# Substitutions in a nanobody modelled against calpain-13

The nanobody covers a surface of calpain-13 (UniProt Q6MZZ7) made up of a largely hydrophobic pocket, an acidic helical patch, a polar loop and neighbouring strands. All structures and effects described here come from comparing computed models of the interface, not from measurement.

Target sequence: TFKDETFPAADSSIGQKLLQEKRLSNVIWKRPQDLPGGPPHFILDDISRFDIQQGGAADCWFLAALGSLTQNPQYRQKILMVQSFSHQYAGIFRFRFWQCGQWVEVVIDDRLPVQGDKCLFVRPRHQNQEFWPCLLEKAYAKLLGSYSDLHYGFLEDALVDLTGGVITNIHLHSSPVDLVKAVKTATKAGSLITCATPSGPTDTAQAMENGLVSLHAYTVTGAEQIQYRRGWEEIISLWNPWGWGEAEWRGRWSDGSQEWEETCDPRKSQLHKKREDGEFWMSCQDFQQKFIAMFICSEI

Starting nanobody: QVQLVESGGGLVQPGGSLRLSCAASGFTTSTFRSYTLGWFRQAPGQGLEAVAAITSSGGRTYYADSVKGRFTISRDNSKNTLYLQMNSLRAEDTAVYYCAAHPGFGSYYTELYDYWGQGTLVTVSS

Computed backbone of the complex, before any changes:
């Protein structure tokens, strides 16, 4: 099976910053076939943002952009291509990224850094069965130089590297914006939409009492005007790349909140799904108060 | 509350070098390390241009195409100071240079920066 000499299964591919900060020792690299959980798949079922679960790198900026990308079939096909662990398998996987005005192919082997039986970075879904997100993260790490180079990137770079598009940025505290119109227009056009919370009391992302994470990037997944009591409210949906089982917003329009029980909007069951998958709704008013920036990446 | 003060500007001949510094203070509920920092410039009659930006902890940098290979951004989180080393200066680098801070996750767009210094003039002229 293929062994990549330019991005080897060694500490140099992780990078010294993460090795030192995380005090990593005895890191082993394994191919997905050597992990517990049964036969590996590149894609199991359909591609969705819920296949992504952030691991030990602070790469929410990339994963939030990727979460948005999964809703665009053209970019999904361009980035992921058709690959498998069975047909013509040789331990080689390839991905495309936009670099300097053109699509560039990045080739990797499928050896992933693990500690025990657990992937150190993005983790595979379905009990070690689905690996496209782990392999894509590795390819992006190779493009940037190492897994350490994924730490604390620019939101704009991830969006452009996945699409070749142009960025519109919105400062949520200083710009008037019709959020529902902006999100619906961008979604209809196939644009990627991400947003970020401001810095908190520490220099790392931290879950807060309200269920949001400070210094963190989210995918914007939708916005609606919804019937509520004798009027209308504007709500926005977000996805946290920390993924399944992670804390979610606990305020108005959150999962299980009174607002969802009281609304008579006929779309209620379509919009509100009580799952701990990292996706949630909040009011647009709360969104503008709690988040600092939103990014829309559009085709030229 | 957050304050930024630039220093190190001046007159220099083409091909010369300057090092700009930006001292930051006034952090109450956050830390300098968590801010994205940038240098921006404005030549006479022109809009603001992003020159360089650096993420928290100094992990990644951005440079405008016009300065790549000549300018280096860096930060010293122990001293709450941002730097811009400018080498191989050209007449078109003449501008007022501003230090700026964004209290959020990485960005290099001017519209997202909340805190700005008053600027330091760099003149490149023979």
């Amino acid at each position: 099976t293929f062994k990549d000499e330019t991005f080897p299964a060694a500490d140099s591919s992780i990078g010294q910053k993460l090795l030192q900060e995380k005090r990593l020792s005895n890191v082993i690299w394994k191919r997905p076939q050597d992990l517990p959980g049964g036969p590996p798949h590149f894609i199991l079922d359909d591609i969705s943002r819920f296949d992504i679960q952030q691991g030990g790198a602070a790469d929410c900026w990339f994963l939030a952009a990727l979460g948005s990308l999964t809703q665009n079939p053209q970019y999904r096909q361009k980035i992921l291509m058709v690959q498998s662990f069975s047909h013509q398998y040789a331990g080689i996987f390839r991905f495309r990224f936009w670099q300097c005005g053109q699509w560039v192919e990045v080739v990797i082997d499928d050896r992933l850094p693990v500690q025990g039986d657990k992937c150190l970075f993005v983790r595979p879904r379905h009990q070690n069965q689905e690996f496209w997100p782990c392999l894509l993260e590795k390819a992006y790490a190779k493009l940037l130089g190492s897994y350490s180079d994924l730490h604390y990137g620019f939101l704009e770079d991830a969006l452009v590297d996945l699409t070749g598009g142009v960025i519109t940025n919105i400062h949520l505290h200083s710009s008037p914006v019709d959020l529902v119109k902006a999100v619906k227009t961008a979604t209809k056009a196939g644009s990627l939409i991400t947003c970020a919370t401001p810095s908190g009391p520490t220099d790392t992302a931290q879950a807060m009492e309200n269920g949001l994470v400070s210094l963190h990037a989210y995918t914007v997944t939708g916005a609606e005007q919804i019937q509520y009591r004798r009027g209308w409210e504007e709500i926005i949906s977000l996805w946290n790349p920390w993924g399944w089982g992670e804390a979610e917003w606990r305020g108005r329009w959150s999962d299980g909140s009174q607002e969802w029980e009281e609304t008579c909007d006929p779309r209620k069951s379509q919009l509100h799904k009580k799952r701990e998958d990292g996706e949630f709704w909040m009011s647009c008013q709360d969104f503008q108060q709690k988040f600092i920036a939103m990014f829309i990446c559009s085709e030229i | 509350q957050v304050q930024l003060v630039e220093s190190g500007g001046g007159l220099v001949q083409p091909g010369g070098s300057l090092r700009l510094s930006c001292a930051a203070s006034g952090f109450t509920t956050s830390t300098f390390r968590s801010y994205t920092l940038g240098w921006f410039r404005q030549a006479p009659g022109q809009g603001l241009e992003a020159v360089a930006a650096i993420t928290s902890s100094g992990g990644r940098t951005y440079y405008a195409d016009s300065v790549k290979g000549r300018f280096t951004i860096s930060r010293d989180n122990s001293k709450n100071t941002l730097y811009l080393q400018m080498n191989s200066l050209r007449a078109e680098d003449t501008a007022v240079y501003y230090c700026a801070a964004h209290p959020g996750f990485g960005s290099y767009y001017t519209e997202l920066y909340d805190y700005w210094g008053q600027g330091t003039l760099v003149t490149v002229s023979s």

Numbering is sequential along each chain, not by an antibody scheme. Each round modifies the template, the best design so far.

## Round 1: S30Y, L37M, F105Y

The binder receives S30Y, L37M and F105Y, and the predicted outcome is a decline in binding. In CDR3, F105 occupies the pocket formed by target C60, W61, Y152, L155 and L215. Tyrosine also reaches target H216, but its hydroxyl may be costly to bury. In CDR1, Y30 rests against target G200 and P201, while M37 makes no steady contact. Binder T55 loses its hydrogen bond to the target Y152 backbone.

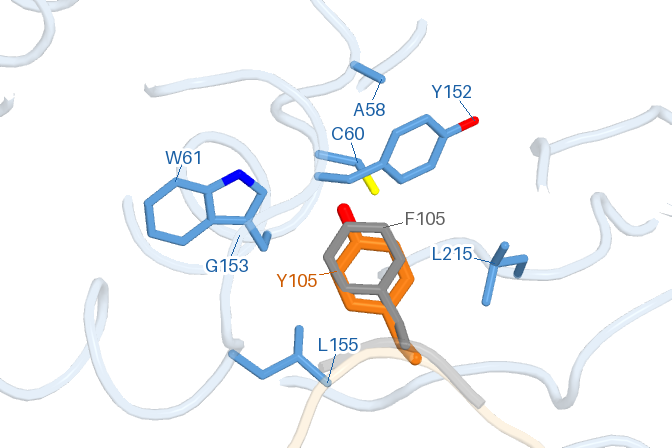
F105Y near target C60, W61 and Y152, with the old side chain gray, the new one orange and target residues blue. The close-ups each come from a single predicted structure, whose polar contacts are dashed; only those that persist from model to model count as bonds in the text.

## Round 2: G59D, F105Y

The variant with G59D and F105Y has lower predicted affinity than the template. D59 in CDR2 forms a salt bridge with target K17, but binder T55 loses contacts with target Y152 and G153. The new hydroxyl again has no hydrogen-bond partner on the target, which may outweigh the charge pair.

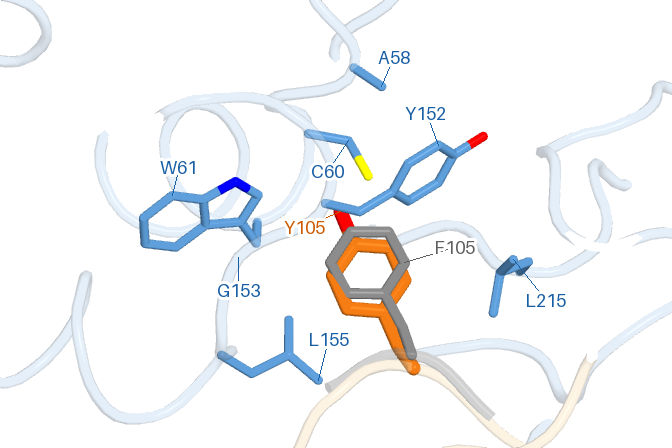
F105Y among target W61, Y152, L155 and L215.

## Round 3: S56N, F105Y

With S56N and F105Y, the nanobody is predicted to be about as effective a binder as the template. N56 in CDR2 hydrogen-bonds to the backbone of target D203, and binder Y105 to that of target A58. These bonds may only repay the cost of removing water from polar groups. The starting design remains the template.

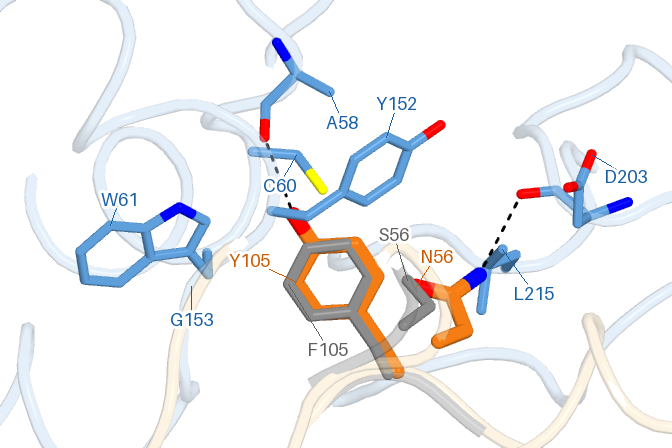
S56N and F105Y with target A58, Y152 and D203.

## Round 4: S107T, L112M

Here S107T and L112M raise predicted binding, and both enter the template. In CDR3, T107 keeps serine's hydrogen bond to target E156. M112 retains leucine's packing against target N169, H171, A293 and F295 and adds I170. Flexible methionine may fit these strands better, although its effect cannot be separated from threonine's.

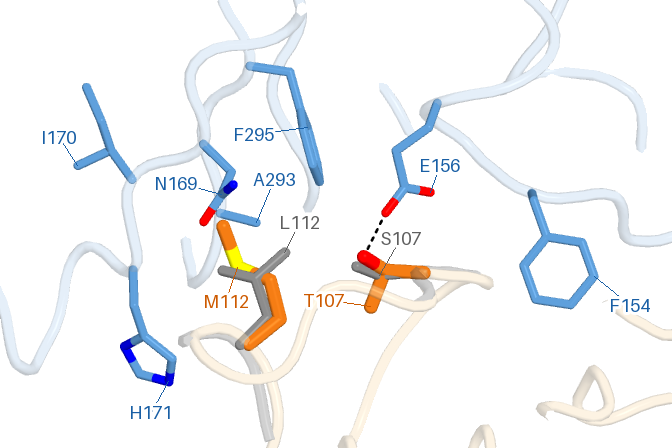
S107T and L112M with target E156, N169, I170 and H171.

## Round 5: S30Y, G58H, E111D

For S30Y, G58H and E111D, computed binding shows no clear shift, and the template stands. Binder Y30 lies against target S199 and G200, while H58 meets target K17, H151 and Y152. Binder T55 loses its hold on Y152, possibly offsetting these additions. D111 in CDR3, like glutamate, only grazes the target.

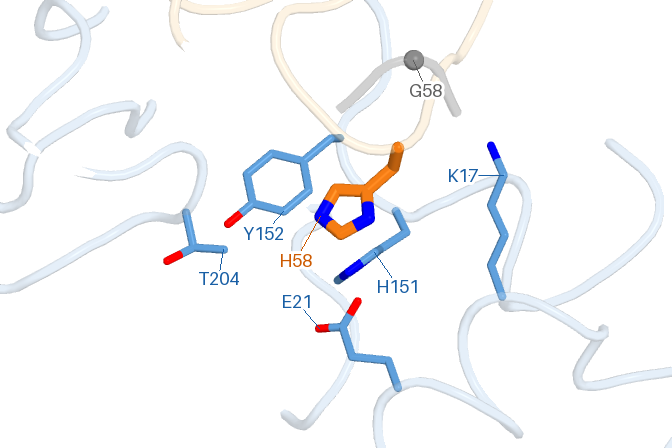
G58H near target K17, H151 and Y152, with the old binder laid onto the new pose.

## Round 6: F105Y, M112L

If the template takes F105Y and M112L, it is expected to bind less strongly. Restoring leucine removes the contact with target I170, and the hydrogen bond from binder Y105 to target A58 apparently does not compensate. Either substitution could be responsible.

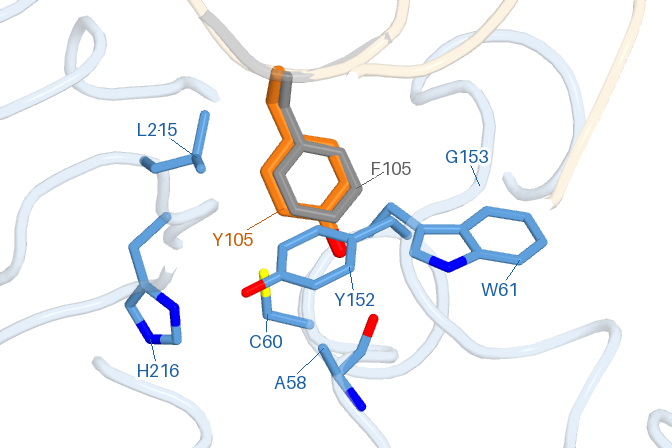
F105Y beside target A58, W61 and H216.

## Round 7: S30Y, S56H

S30Y and S56H are introduced, and the predicted outcome is a slight improvement. Binder Y30 hydrogen-bonds to the target S199 backbone. H56 bonds to the target D203 backbone and lies against Y152 and L215, where serine hardly made contact. The larger side chains plausibly span gaps to the polar loop. Both are carried forward, with their separate contributions unknown.

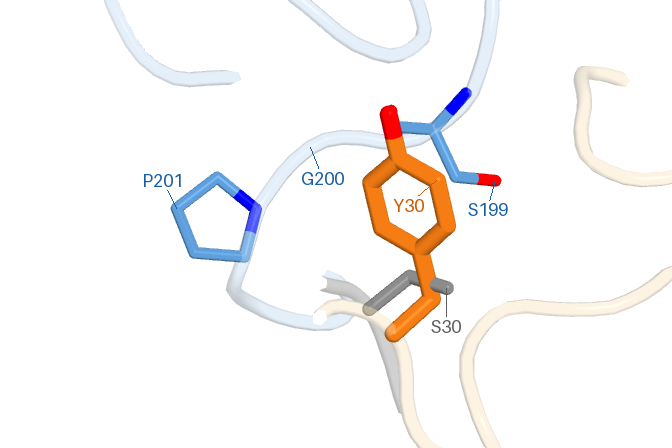
S30Y alongside target S199, G200 and P201.

## Round 8: R60I, G104M, E111S

The variant carrying R60I, G104M and E111S has far lower predicted affinity. Replacing R60 in CDR2 removes a salt bridge to target D157 and a hydrogen bond to the D149 backbone. M104 in CDR3 reaches target I292, A293 and F295 but loses glycine's backbone bond to target S199. Lost charge pairing or a strained CDR3 could explain the drop, despite a new bond from binder S111 to target N169.

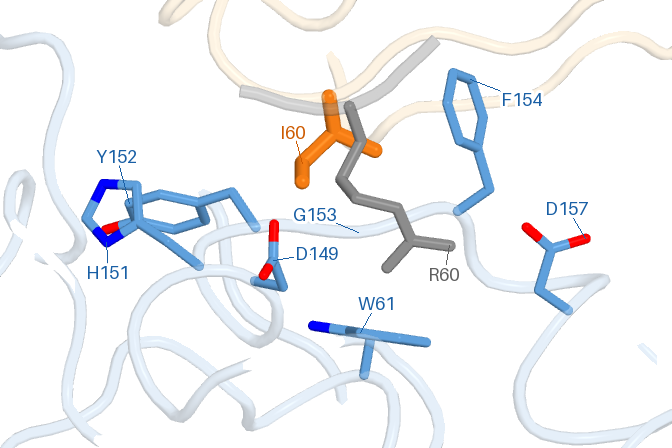
R60I with target D149, F154 and D157.

## Round 9: S57Y, F105Y, T110P

S57Y, F105Y and T110P give a binder modelled as roughly equal to the template, which is retained. Y57 in CDR2 hydrogen-bonds to target E21 and contacts H151, Y152 and T204. Binder Y105 bonds to target A58, and P110 has no steady contact. Binder H56 releases target D203, perhaps cancelling the gains.

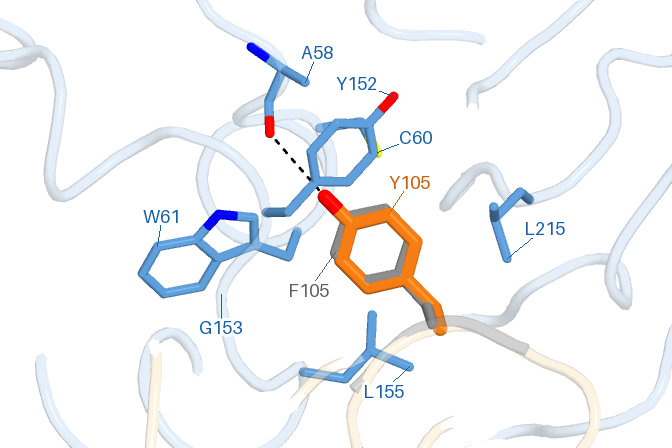
F105Y amid target A58, C60, W61 and L215.

## Round 10: G58H

Here G58H alone keeps predicted binding about steady and is not adopted. Unlike glycine, histidine at this CDR2 position hydrogen-bonds to target K17 and H151. However, binder Y30 and H56 lose their bonds to the polar loop's backbone, suggesting that one attachment is traded for another.

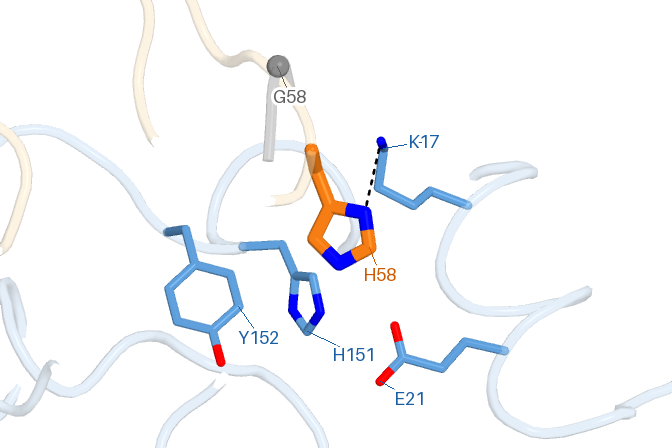
G58H with target K17, E21, H151 and Y152, the old binder superimposed on the new pose.

## Round 11: S57Q

With S57Q, computed binding moves slightly upward, and the substitution joins the template. Serine only brushes the target, whereas glutamine hydrogen-bonds to target K17 and the D203 backbone and rests on Y152. Its longer reach and amide group seem suited to linking these sites. The gain comes even though binder R60 loses its bonds to target D149 and D157.

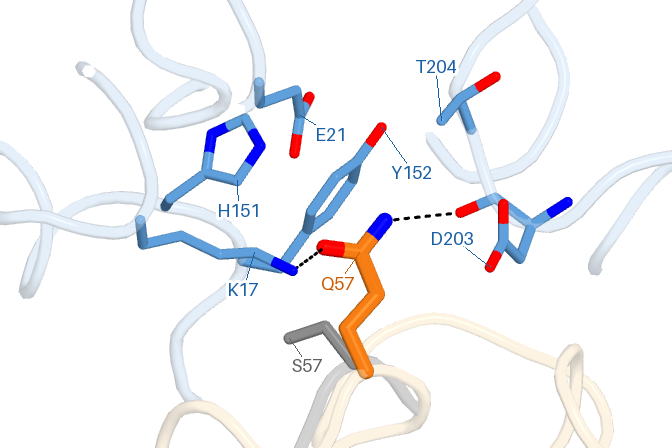
S57Q with target K17, Y152 and D203.

## Round 12: E111D

Given E111D, the nanobody is expected to bind about as strongly, so the template is unchanged. Both acidic side chains merely skim target N169 and H171, which probably explains why length matters little. Elsewhere, binder R60 regains its salt bridge to target D157, while binder R33 loses its bridge to target D203.

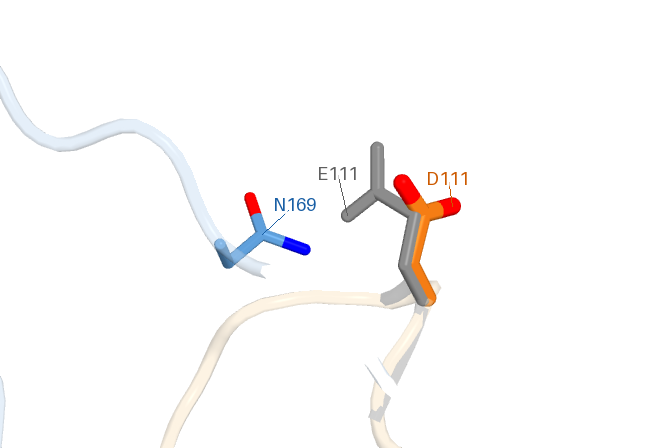
E111D beside target N169.

## Round 13: G58H, F105Y, E111D

G58H, F105Y and E111D are combined, and the predicted outcome is a large decline. The nanobody cannot be placed reliably on the target, so contacts offer no explanation. G58H and E111D are each about neutral alone, but that does not establish F105Y as the sole cause.

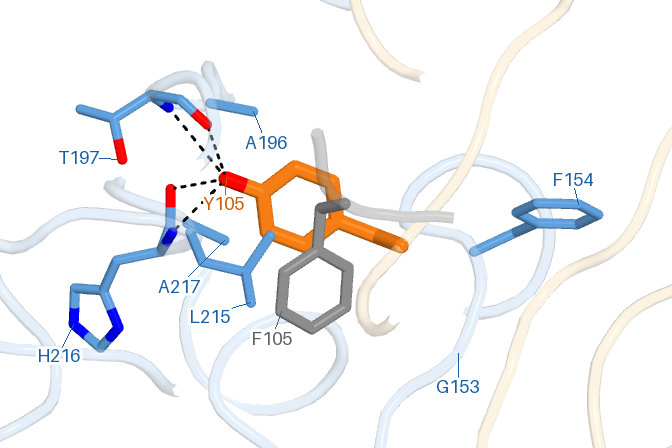
F105Y with target F154, A196, L215 and H216.

## Round 14: T29S, S34T, F105Y

The variant with T29S, S34T and F105Y has slightly lower predicted affinity. In CDR1, S29 makes no steady contact, while T34 keeps the backbone bond to target S199 and adds packing against T202 and D203. Binder Y105 bonds to target A58 but leaves G153. Binder Y30 loses its bond to target S199, and H56 its contact with target L215, which may contribute.

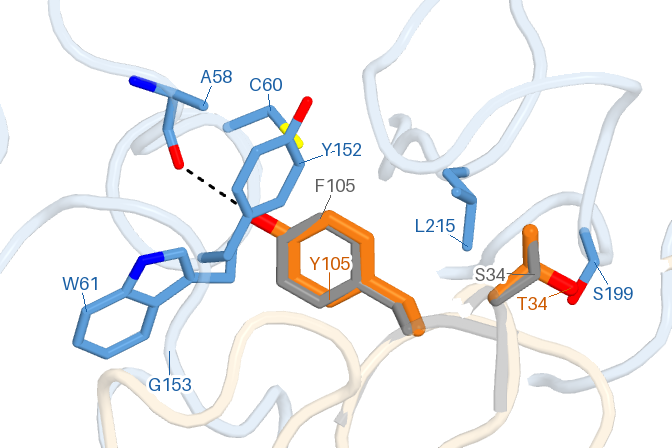
S34T and F105Y with target A58, W61, Y152 and S199.

## Round 15: S34T, Y108Q

S34T and Y108Q make a slightly stronger predicted binder, and both are kept. T34 adds contact with target T202. Q108 in CDR3 keeps the backbone bond to target E156 but gives up tyrosine's packing on target F154 and E156 and its bond to D157. Binder F105 gains target A196 and H216, so better seating in the pocket may offset these losses. Neither substitution can be credited alone.

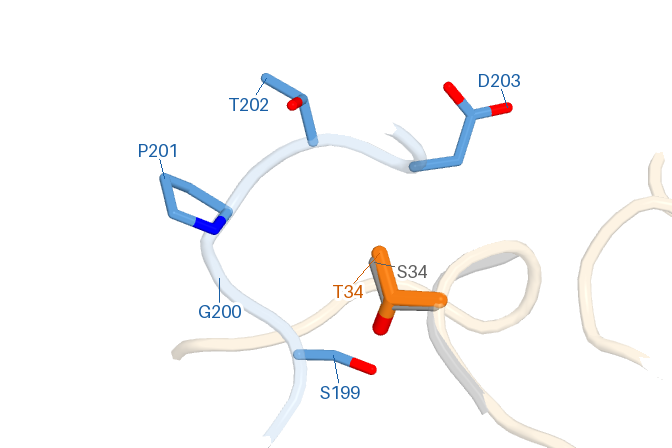
S34T beside target S199, T202 and D203.

## The resulting design

The best design carries S30Y, S34T, S56H, S57Q, S107T, Y108Q and L112M. It is predicted to bind far better than the starting nanobody, and its interface is modelled with confidence.

Final sequence: QVQLVESGGGLVQPGGSLRLSCAASGFTTYTFRTYTLGWFRQAPGQGLEAVAAITHQGGRTYYADSVKGRFTISRDNSKNTLYLQMNSLRAEDTAVYYCAAHPGFGTQYTEMYDYWGQGTLVTVSS

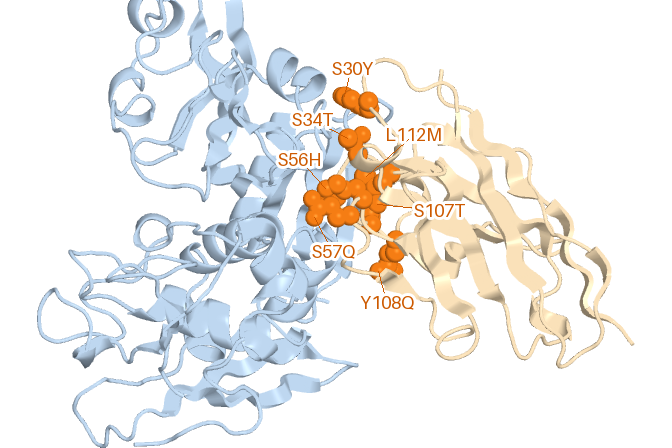
The final complex, with the target pale blue, the binder pale orange and side chains that differ from the start as orange spheres.

## What the target wants from a binder

The predictions favor a CDR3 that places F105 in the hydrophobic pocket, flanked by backbone bonds from P103 and G104 to target S199 and from G106 to target G153 and L155. They also favor, as a pair, the small hydroxyl-bearing T107 beside target E156 and the flexible, nonpolar M112 on the strands.

Smaller predicted gains accompany side chains that reach the polar loop: aromatic rings at binder positions 30 and 56, threonine at 34 and glutamine at 57. Only the glutamine's benefit is isolated. Position 108 need not be aromatic.

The predictions argue against tyrosine at binder position 105, which is never tested alone but appears in no improved variant, and against replacing R60 and G104 together with hydrophobic residues. Histidine at 58 and aspartate at 111 bring no clear benefit. New contacts seem to help little when they displace existing bonds to the polar loop.